Student: The target is a bacterial methylenetetrahydrofolate reductase, possibly just one domain: MVARLNSGQDLGGSPIGTAAAFSIGVGANPVAVDPERERSRFRWKVEAGAEWAITQPVFDAEALFRFLDFAEPFGIPVLAGIWPLRSLRNAEFMAHEVPGVFVPPAILARMGRWTAAEDQVKEGLAIAQELVAAVRPRVKGLQIAAPLGQVDLLEDLLGAAKGGA
The starting antibody Fv, numbered sequentially along each chain, is: VH: QVQLVQSGAEVKKPGSSVKVSCKASGYTFPIPYDNWVRQAPGQGLEWMGEIVTALDRLYYNEKFKAKATITADKSTSTAYMELSSLRSEDTAVYYCARIEYIAAGMKDYWGQGTTVTVSS VL: DIQMTQSPSSLSASVGDRVTITCRASQDISKHLNWYQQKPGKAPKLLIYYASVLQSGVPSRFSGSGSGTDFTFTISSLQPEDIATYFCQQLKGNPITFGGGTKVEIK

Computed backbone of the complex, before any changes:
Amino acid sequence: MVARLNSGQDLGGSPIGTAAAFSIGVGANPVAVDPERERSRFRWKVEAGAEWAITQPVFDAEALFRFLDFAEPFGIPVLAGIWPLRSLRNAEFMAHEVPGVFVPPAILARMGRWTAAEDQVKEGLAIAQELVAAVRPRVKGLQIAAPLGQVDLLEDLLGAAKGGA
Amino acid sequence: QVQLVQSGAEVKKPGSSVKVSCKASGYTFPIPYDNWVRQAPGQGLEWMGEIVTALDRLYYNEKFKAKATITADKSTSTAYMELSSLRSEDTAVYYCARIEYIAAGMKDYWGQGTTVTVSS
Amino acid sequence: DIQMTQSPSSLSASVGDRVTITCRASQDISKHLNWYQQKPGKAPKLLIYYASVLQSGVPSRFSGSGSGTDFTFTISSLQPEDIATYFCQQLKGNPITFGGGTKVEIK
């Protein structure tokens, strides 16, 4: 997919601009249902010219670490995707409706402890901050998703990423 | 691992107060959820409240809100519960329990329990 | 308050027997239910969380199932060390509430 963008084409082969303007980045899934297939696809992406990778949203730091151990010999930077949960419903949506994402039952239990929306947002931020602290020593960067209306959440997460040593 | 050590048994007169402590030793990461649970003699378990100091949250079971005061000292890793205006029906074992969420799982730690006996 | 109705209140079984304990919530709690074991004179110990997830270090003979209002806890092959009182606990609503307990004994 990304290699086609650098060839100046979209996924359908249509020109999208100057090919030399893009670095090659790819997606990766540390919790893929078939880990052997995911690892083979990652190897192919790097052989095809991938210069960096971004993971699917991480909710299990240990799964990410196992993937990073595999990916390390390829020598490209890996960025961890961090998606702050807004609510129990949002966590359930991520767990059940978003392909390639795994939300551990413990996180669902944790989010479900609270009924008030304000408390659920605080819990989702706490989870994201813990994940940032756990993964940042092993990755070259973070890709933090900020759904509409969550600018304050981003500021707190960026604070955790800078000072959460 | 985390160990929770509670203060010793107390024998109290009606109308007095008691403060039970719960000191955690060991690592306290991720964010600890400190709970208080009581068990009257021969009875089941009753949740009294939860304090999550790192999130600035404190919740009481309304049944106990006038009876119990839950606090914590983050610098000493110690949670407290003070029971006021003690009555004979406050006789119970009081447990502190810490819930920690770990990535794909969670862990619970319980203190040994503090027996509070209220007798005239 | 969400009431948790646990049954039976006590049971006796032989070593090797399958033991089943049920809890019913007074309203939908999804999967926000835990199972605890409490041995005499001891604090409770978490066995199962989120209705069916086995706590680390807990033997595989313990299991839980259910969602909504009806939940089941099973010991597939009772062992002598399983003599205890078992409690369900809901965490969907405040206050957190426990079932009344099930005392399990060996015949």
How does it sit?

Tutor: The structures are modeled, so every binding effect here is a prediction, not a measurement. Residues without a chain label are the target's. Heavy-chain Phe29, Pro30 and Ile31 gather around Glu130, while heavy-chain Glu50 and Arg57 pair with Arg113 and Glu123 respectively. The light chain covers the helix from Pro105 to Arg113.

Student: Heavy-chain Tyr101 touches Arg110, heavy-chain Ala104 has no steady partner, and light-chain Tyr50 covers Pro105, Leu108 and Ala109. With heavy-chain Tyr101 to Phe, heavy-chain Ala104 to Val and light-chain Tyr50 to Phe, which way would binding move?

Tutor: Downward, by prediction. Both rings keep their partners and the valine reaches Asp60 and Pro104, but light-chain Tyr49 loses Pro105. The missing hydroxyls or the added bulk could be responsible.

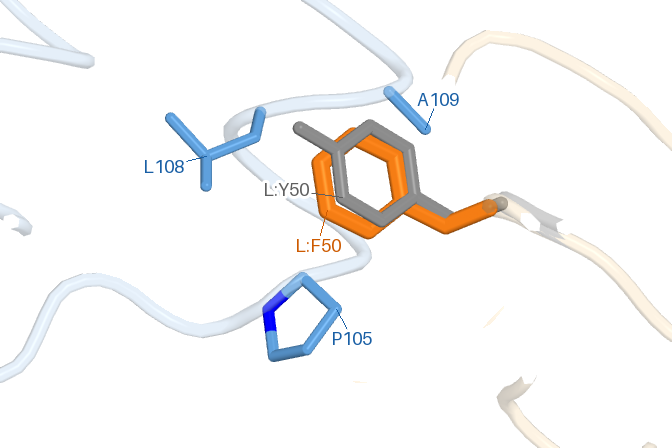
Light-chain Tyr50 to Phe beside Pro105, Leu108 and Ala109, with the old side chain gray, the new orange and target residues blue. Throughout, dashed lines are the polar contacts of just the one model drawn; the text counts only contacts that most of the models share.

Student: Heavy-chain Tyr59 touches Trp114 and hydrogen-bonds to Asp119; light-chain His32 meets Gly112. Do heavy-chain Tyr59 to Arg and light-chain His32 to Phe improve affinity?

Tutor: Yes, predicted affinity improves, making this the parent for further substitutions. The arginine bonds to Arg113's backbone despite their like charges, and the phenylalanine spans Leu88, Ala109 and Gly112. Wider nonpolar contact may help, though neither substitution is isolated.

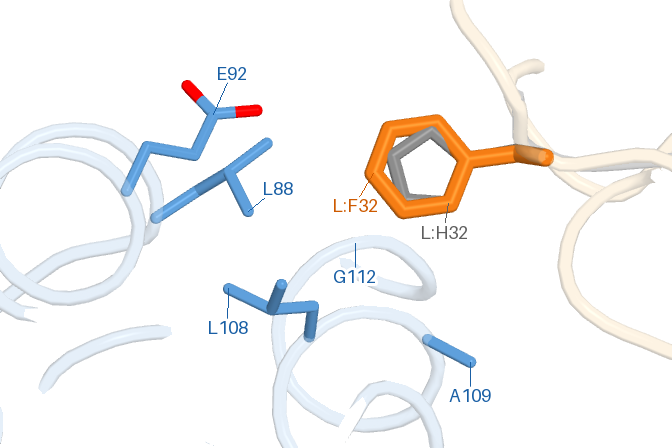
Light-chain His32 to Phe near Leu88, Ala109 and Gly112.

Student: Heavy-chain Arg57 now lies against Trp114 and pairs with Asp119, heavy-chain Tyr101 contacts Arg110 and Arg113, and light-chain Val53 touches Pro105. Would heavy-chain Arg57 to Lys, heavy-chain Tyr101 to Arg and light-chain Val53 to Leu make a poorer binder?

Tutor: Yes, a far poorer one is predicted. The antibody cannot be placed reliably, so repulsion between the new arginine and the target's two is only a guess.

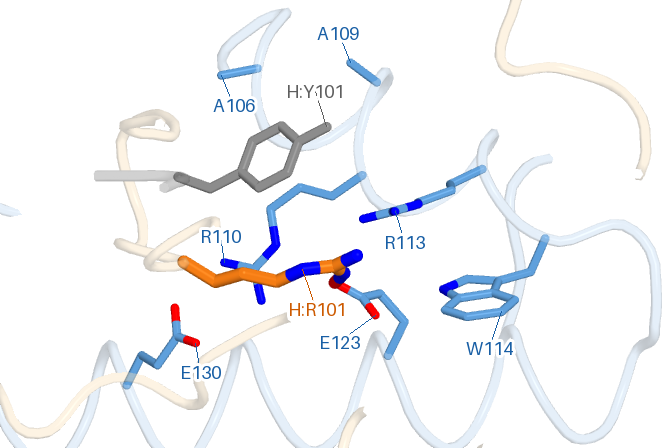
Heavy-chain Tyr101 to Arg, with Arg110 and Arg113.

Student: Heavy-chain Leu55 grazes Trp114, Lys122, Glu123 and Ala126. How would you classify heavy-chain Leu55 to Phe, together with heavy-chain Arg57 to Trp at Asp119 and light-chain Val53 to Ala at Pro105?

Tutor: Detrimental to computed affinity. The phenylalanine meets Ala126, the alanine keeps Pro105, and the tryptophan covers Trp114, Asp119 and Lys122 without a salt bridge. Two large rings close together may fit awkwardly.

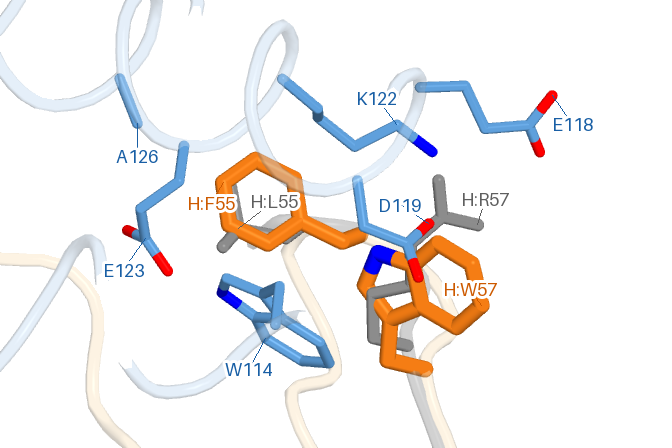
Heavy-chain Arg57 to Trp and Leu55 to Phe near Trp114, Asp119, Lys122 and Ala126.

Student: Heavy-chain Ile102 makes no lasting contact. Does heavy-chain Ile102 to Thr give a better binder than the parent?

Tutor: No, they are predicted to be on par, and the parent stays. The threonine only brushes Ala106, probably too little to matter, though heavy-chain Ala103 now meets Asp60.

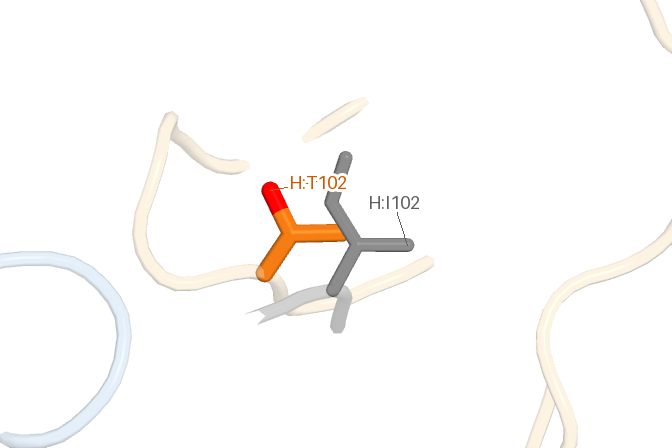
Heavy-chain Ile102 to Thr, with no target residue close enough to draw.

Student: Heavy-chain Tyr101 rests against Arg110 and Arg113, hydrogen-bonding to the latter. Does heavy-chain Tyr101 to Val alone bind less or more avidly?

Tutor: Far less avidly in the model, with no dependable placement. A short, branched side chain probably cannot replace a ring lying against arginines.

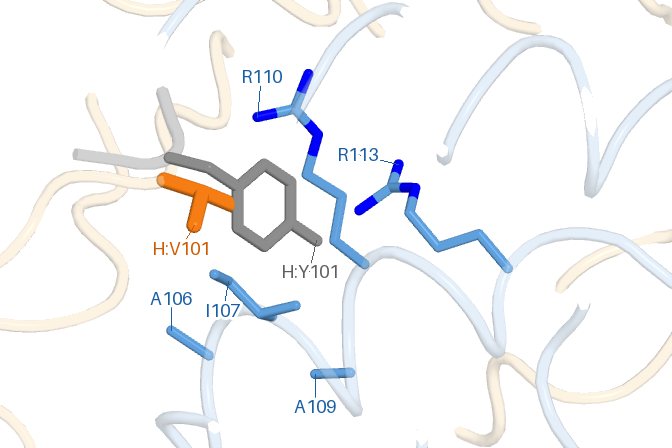
Heavy-chain Tyr101 to Val, with Ala109, Arg110 and Arg113.

Student: Heavy-chain Glu50 forms a salt bridge with Arg113. If the parent acquires heavy-chain Glu50 to Arg, where does binding go?

Tutor: Sharply downward, by prediction, and the complex has no settled arrangement. The charge reversal likely turns attraction to Arg113 into repulsion.

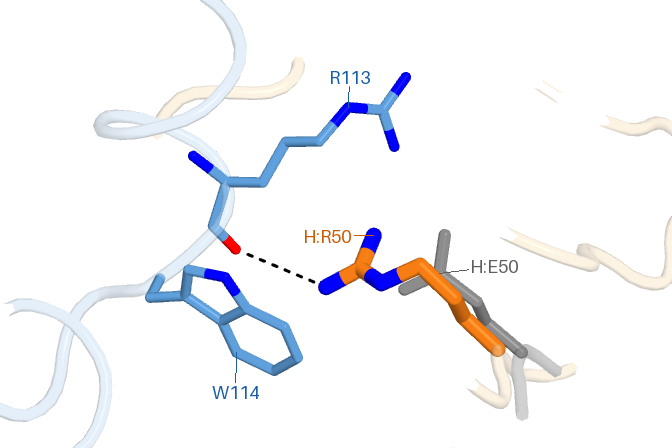
Heavy-chain Glu50 to Arg, with Arg113 and Trp114.

Student: Heavy-chain Arg57 has its Trp114 contact and Asp119 salt bridge. Does heavy-chain Arg57 to Tyr give better affinity?

Tutor: No, computed affinity is about equal, so the parent stays. The tyrosine still lies against both residues, suggesting the salt bridge is dispensable when the packing suits.

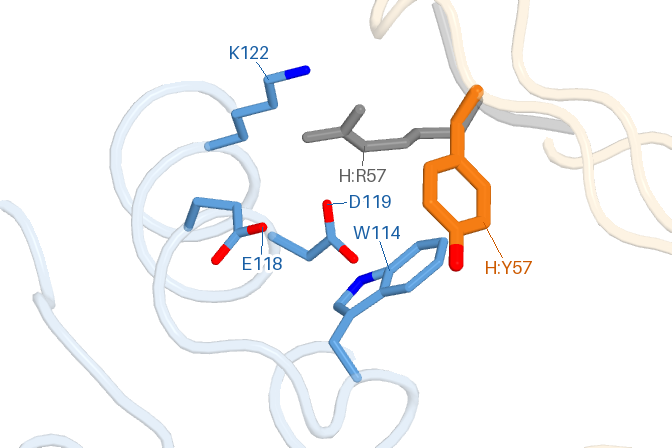
Heavy-chain Arg57 to Tyr beside Trp114 and Asp119.

Student: Heavy-chain Tyr33 hydrogen-bonds to Arg110 and Glu123 and touches Arg113; light-chain Ser30 skims Glu92. Suppose a step combines heavy-chain Tyr33 to Asn, light-chain Ser30 to Arg and, beside Asp119, heavy-chain Arg57 to Leu. Is binding poorer?

Tutor: Yes, it is expected to be. The arginine forms a salt bridge with Glu92 and the leucine contacts Trp114, Asp119 and Lys122, but the asparagine holds nothing steadily. Losing the tyrosine's bonds may outweigh the gains.

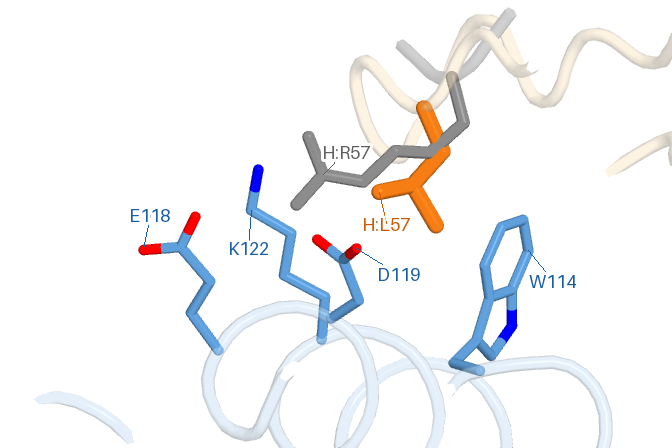
Heavy-chain Arg57 to Leu near Trp114, Asp119 and Lys122.

Student: Heavy-chain Leu55 sits loosely by Glu123, heavy-chain Tyr101 against Arg110 and Arg113, and light-chain Leu91 loosely by Gly112 and Arg113. Is combining heavy-chain Leu55 to Arg, heavy-chain Tyr101 to Trp and light-chain Leu91 to Arg enhancing, neutral or detrimental?

Tutor: Detrimental, as modeled. Heavy-chain Arg55 pairs with Glu123 but approaches Arg110, and light-chain Arg91 approaches Arg113. The tryptophan loses Arg113, and heavy-chain Tyr33 loses both target arginines. Crowded positive charge plausibly contributes.

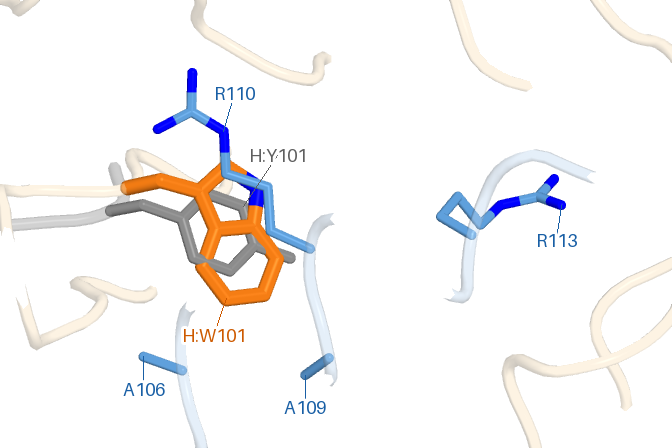
Heavy-chain Tyr101 to Trp near Ala106, Ala109, Arg110 and Arg113.

Student: Heavy-chain Gly105 just reaches Ala106, and heavy-chain Leu55 has those same light contacts. Do heavy-chain Leu55 to Gln and Gly105 to Asn beat the parent?

Tutor: No, predicted binding is level, and neither is kept. Both new side chains remain peripheral. Heavy-chain Arg57 gains a Glu123 salt bridge while heavy-chain Tyr101 loses its Arg113 bond, shifts that may cancel.

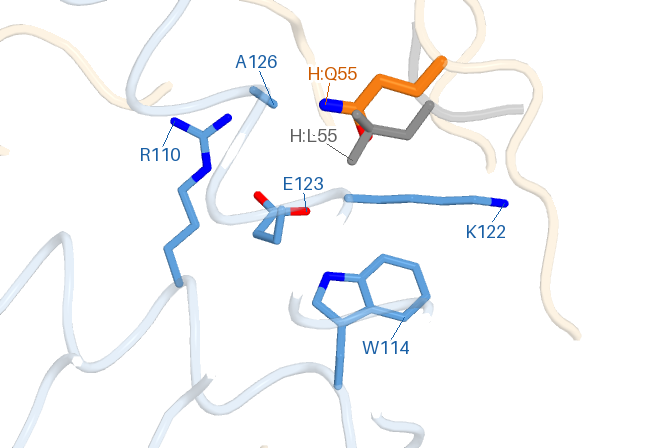
Heavy-chain Leu55 to Gln near Arg110, Glu123 and Ala126.

Student: Light-chain Tyr50 covers Pro105, Leu108 and Ala109, and light-chain Leu91 grazes Gly112 and Arg113. With light-chain Tyr50 to Arg and Leu91 to Phe, is binding less or more avid?

Tutor: Far less avid, by prediction. The arginine keeps all three partners and the phenylalanine meets Ala109 and Arg113, so the contacts don't explain it. Charge on a nonpolar patch is one possible cost.

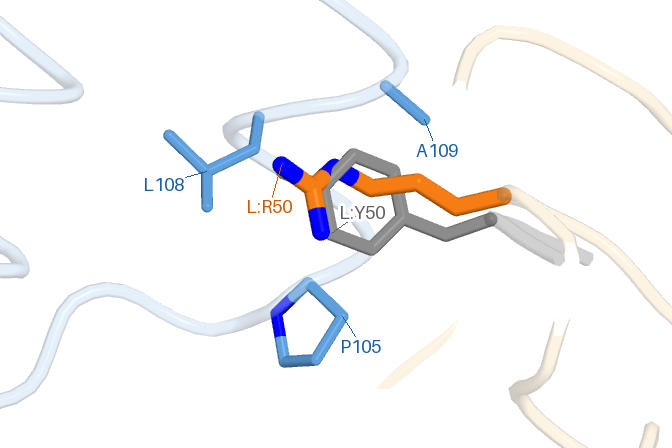
Light-chain Tyr50 to Arg beside Pro105, Leu108 and Ala109.

Student: Light-chain Pro95 has no stable target contact. Which way would light-chain Pro95 to Ser move binding?

Tutor: Upward in the model, and this becomes the parent. The serine hardly reaches Arg113, but the backbone of light-chain Gly93 now bonds to Gly112 and Arg113. Heavy-chain Arg59 gains Trp114, while heavy-chain Tyr101 loses Arg113. Removing proline's constraint may let the loop settle against the helix.

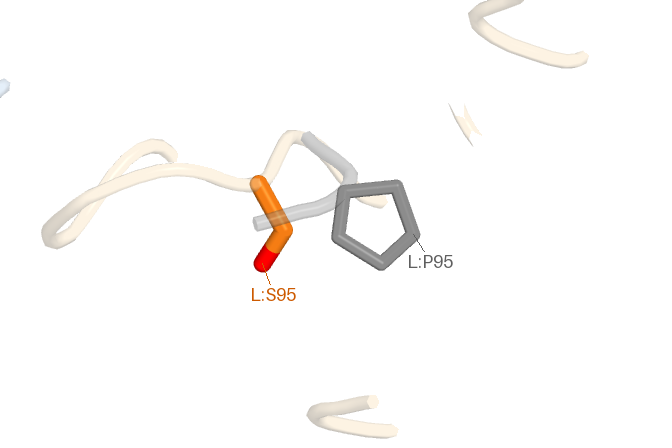
Light-chain Pro95 to Ser, with no target residue near enough to show.

Student: Heavy-chain Tyr33 bonds to Arg110 and Glu123, and heavy-chain Arg57 holds Trp114 and Asp119. Do heavy-chain Tyr33 to Gln and Arg57 to Gly improve affinity?

Tutor: No, computed affinity is far poorer. The glutamine only skims the tyrosine's partners, the glycine has no steady contact, and light-chain Asn94 loses its Thr115 bond. Shrinking both side chains probably removes too much interface.

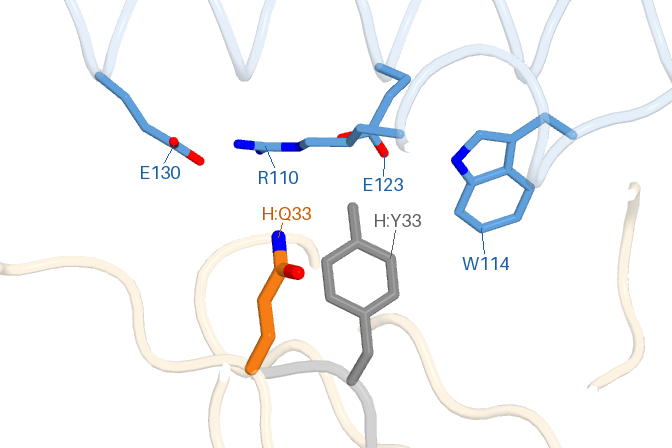
Heavy-chain Tyr33 to Gln near Arg110, Trp114 and Glu123.

Student: Heavy-chain Ile31 touches Ala126 and Glu130, heavy-chain Ile102 has no steady partner, and heavy-chain Ala103 brushes Phe59, Asp60, Ala61 and Pro104. Would heavy-chain Ile31 to Thr, Ile102 to Thr and Ala103 to Asp make a poorer binder?

Tutor: No, a better one is predicted, and all three carry forward. Heavy-chain Thr31 hydrogen-bonds to Arg110 and Glu130. Heavy-chain Asp103 bonds to Ala61's backbone and contacts Leu131 and Asp60, despite the latter's like charge. Heavy-chain Tyr33 trades its Arg110 bond for one to Trp114. Heavy-chain Thr102 makes little contact and is neutral alone in an earlier parent, so the other two seem likelier contributors.

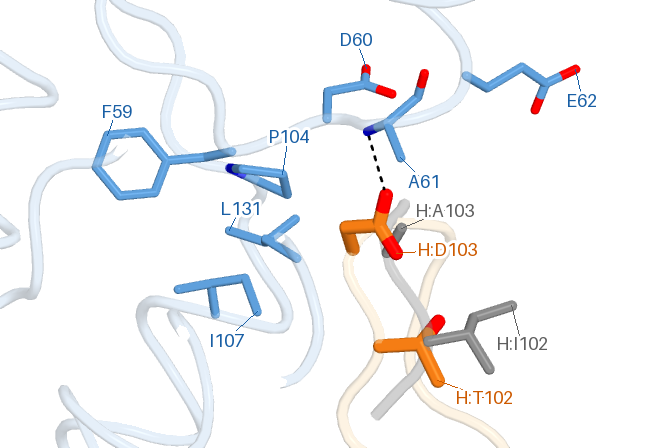
Heavy-chain Ala103 to Asp and Ile102 to Thr near Asp60, Ala61, Ile107 and Leu131.

Student: Heavy-chain Gly105 grazes Ala106, light-chain Tyr50 covers its nonpolar patch, and light-chain Asn94 bonds to Thr115. How would you classify heavy-chain Gly105 to Arg with light-chain Tyr50 to Glu and Asn94 to Ala?

Tutor: Detrimental to predicted affinity. The arginine adds no firm contact, the glutamate keeps only Pro105, and the alanine cannot bond to Thr115. Two light-chain backbone bonds to Arg113 also vanish. Lost packing and bonding probably share the blame.

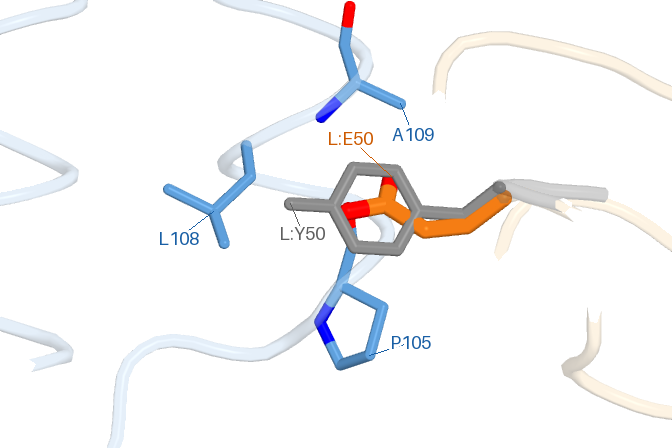
Light-chain Tyr50 to Glu beside Pro105, Leu108 and Ala109.

Student: Which design is best overall?

Tutor: The one carrying heavy-chain Ile31 to Thr, Tyr59 to Arg, Ile102 to Thr and Ala103 to Asp, with light-chain His32 to Phe and Pro95 to Ser. It is predicted to bind far better than the start, through a confidently modeled interface: VH: QVQLVQSGAEVKKPGSSVKVSCKASGYTFPTPYDNWVRQAPGQGLEWMGEIVTALDRLRYNEKFKAKATITADKSTSTAYMELSSLRSEDTAVYYCARIEYTDAGMKDYWGQGTTVTVSS VL: DIQMTQSPSSLSASVGDRVTITCRASQDISKFLNWYQQKPGKAPKLLIYYASVLQSGVPSRFSGSGSGTDFTFTISSLQPEDIATYFCQQLKGNSITFGGGTKVEIK

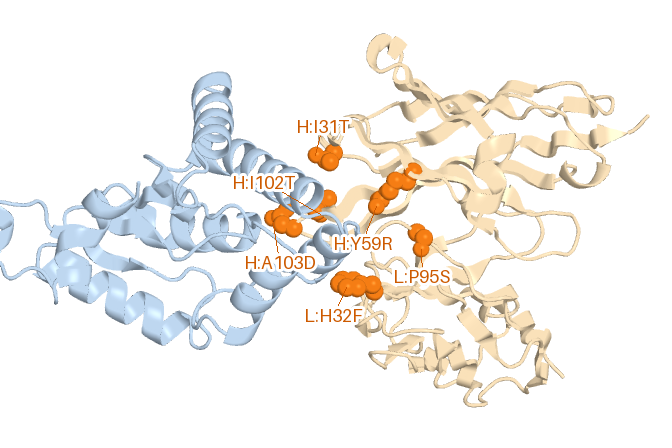
The final complex, with the target pale blue, the binder pale orange and side chains that differ from the start as orange spheres.

Student: What does this target want from a binder?

Tutor: The predictions favor surrounding Arg110 and Arg113 with an acid at heavy-chain 50 and tyrosines at heavy-chain 101 and 33; single substitutions support the first two. Heavy-chain 57 accepts arginine or tyrosine against Trp114 and Asp119, and serine suits light-chain 95 better than proline.

Combined steps suggest light-chain Phe32 and Tyr50 for the nonpolar surface around Ala109, and hydrogen-bonding side chains at heavy-chain 31, 59 and 103. The predictions disfavor shrinking the central tyrosines, putting charge at light-chain 50, and placing arginine at heavy-chain 50 or, less certainly, heavy-chain 101 and light-chain 91. Like charges appear tolerable where the side chain also bonds to the target's backbone, as heavy-chain Arg59 and Asp103 do.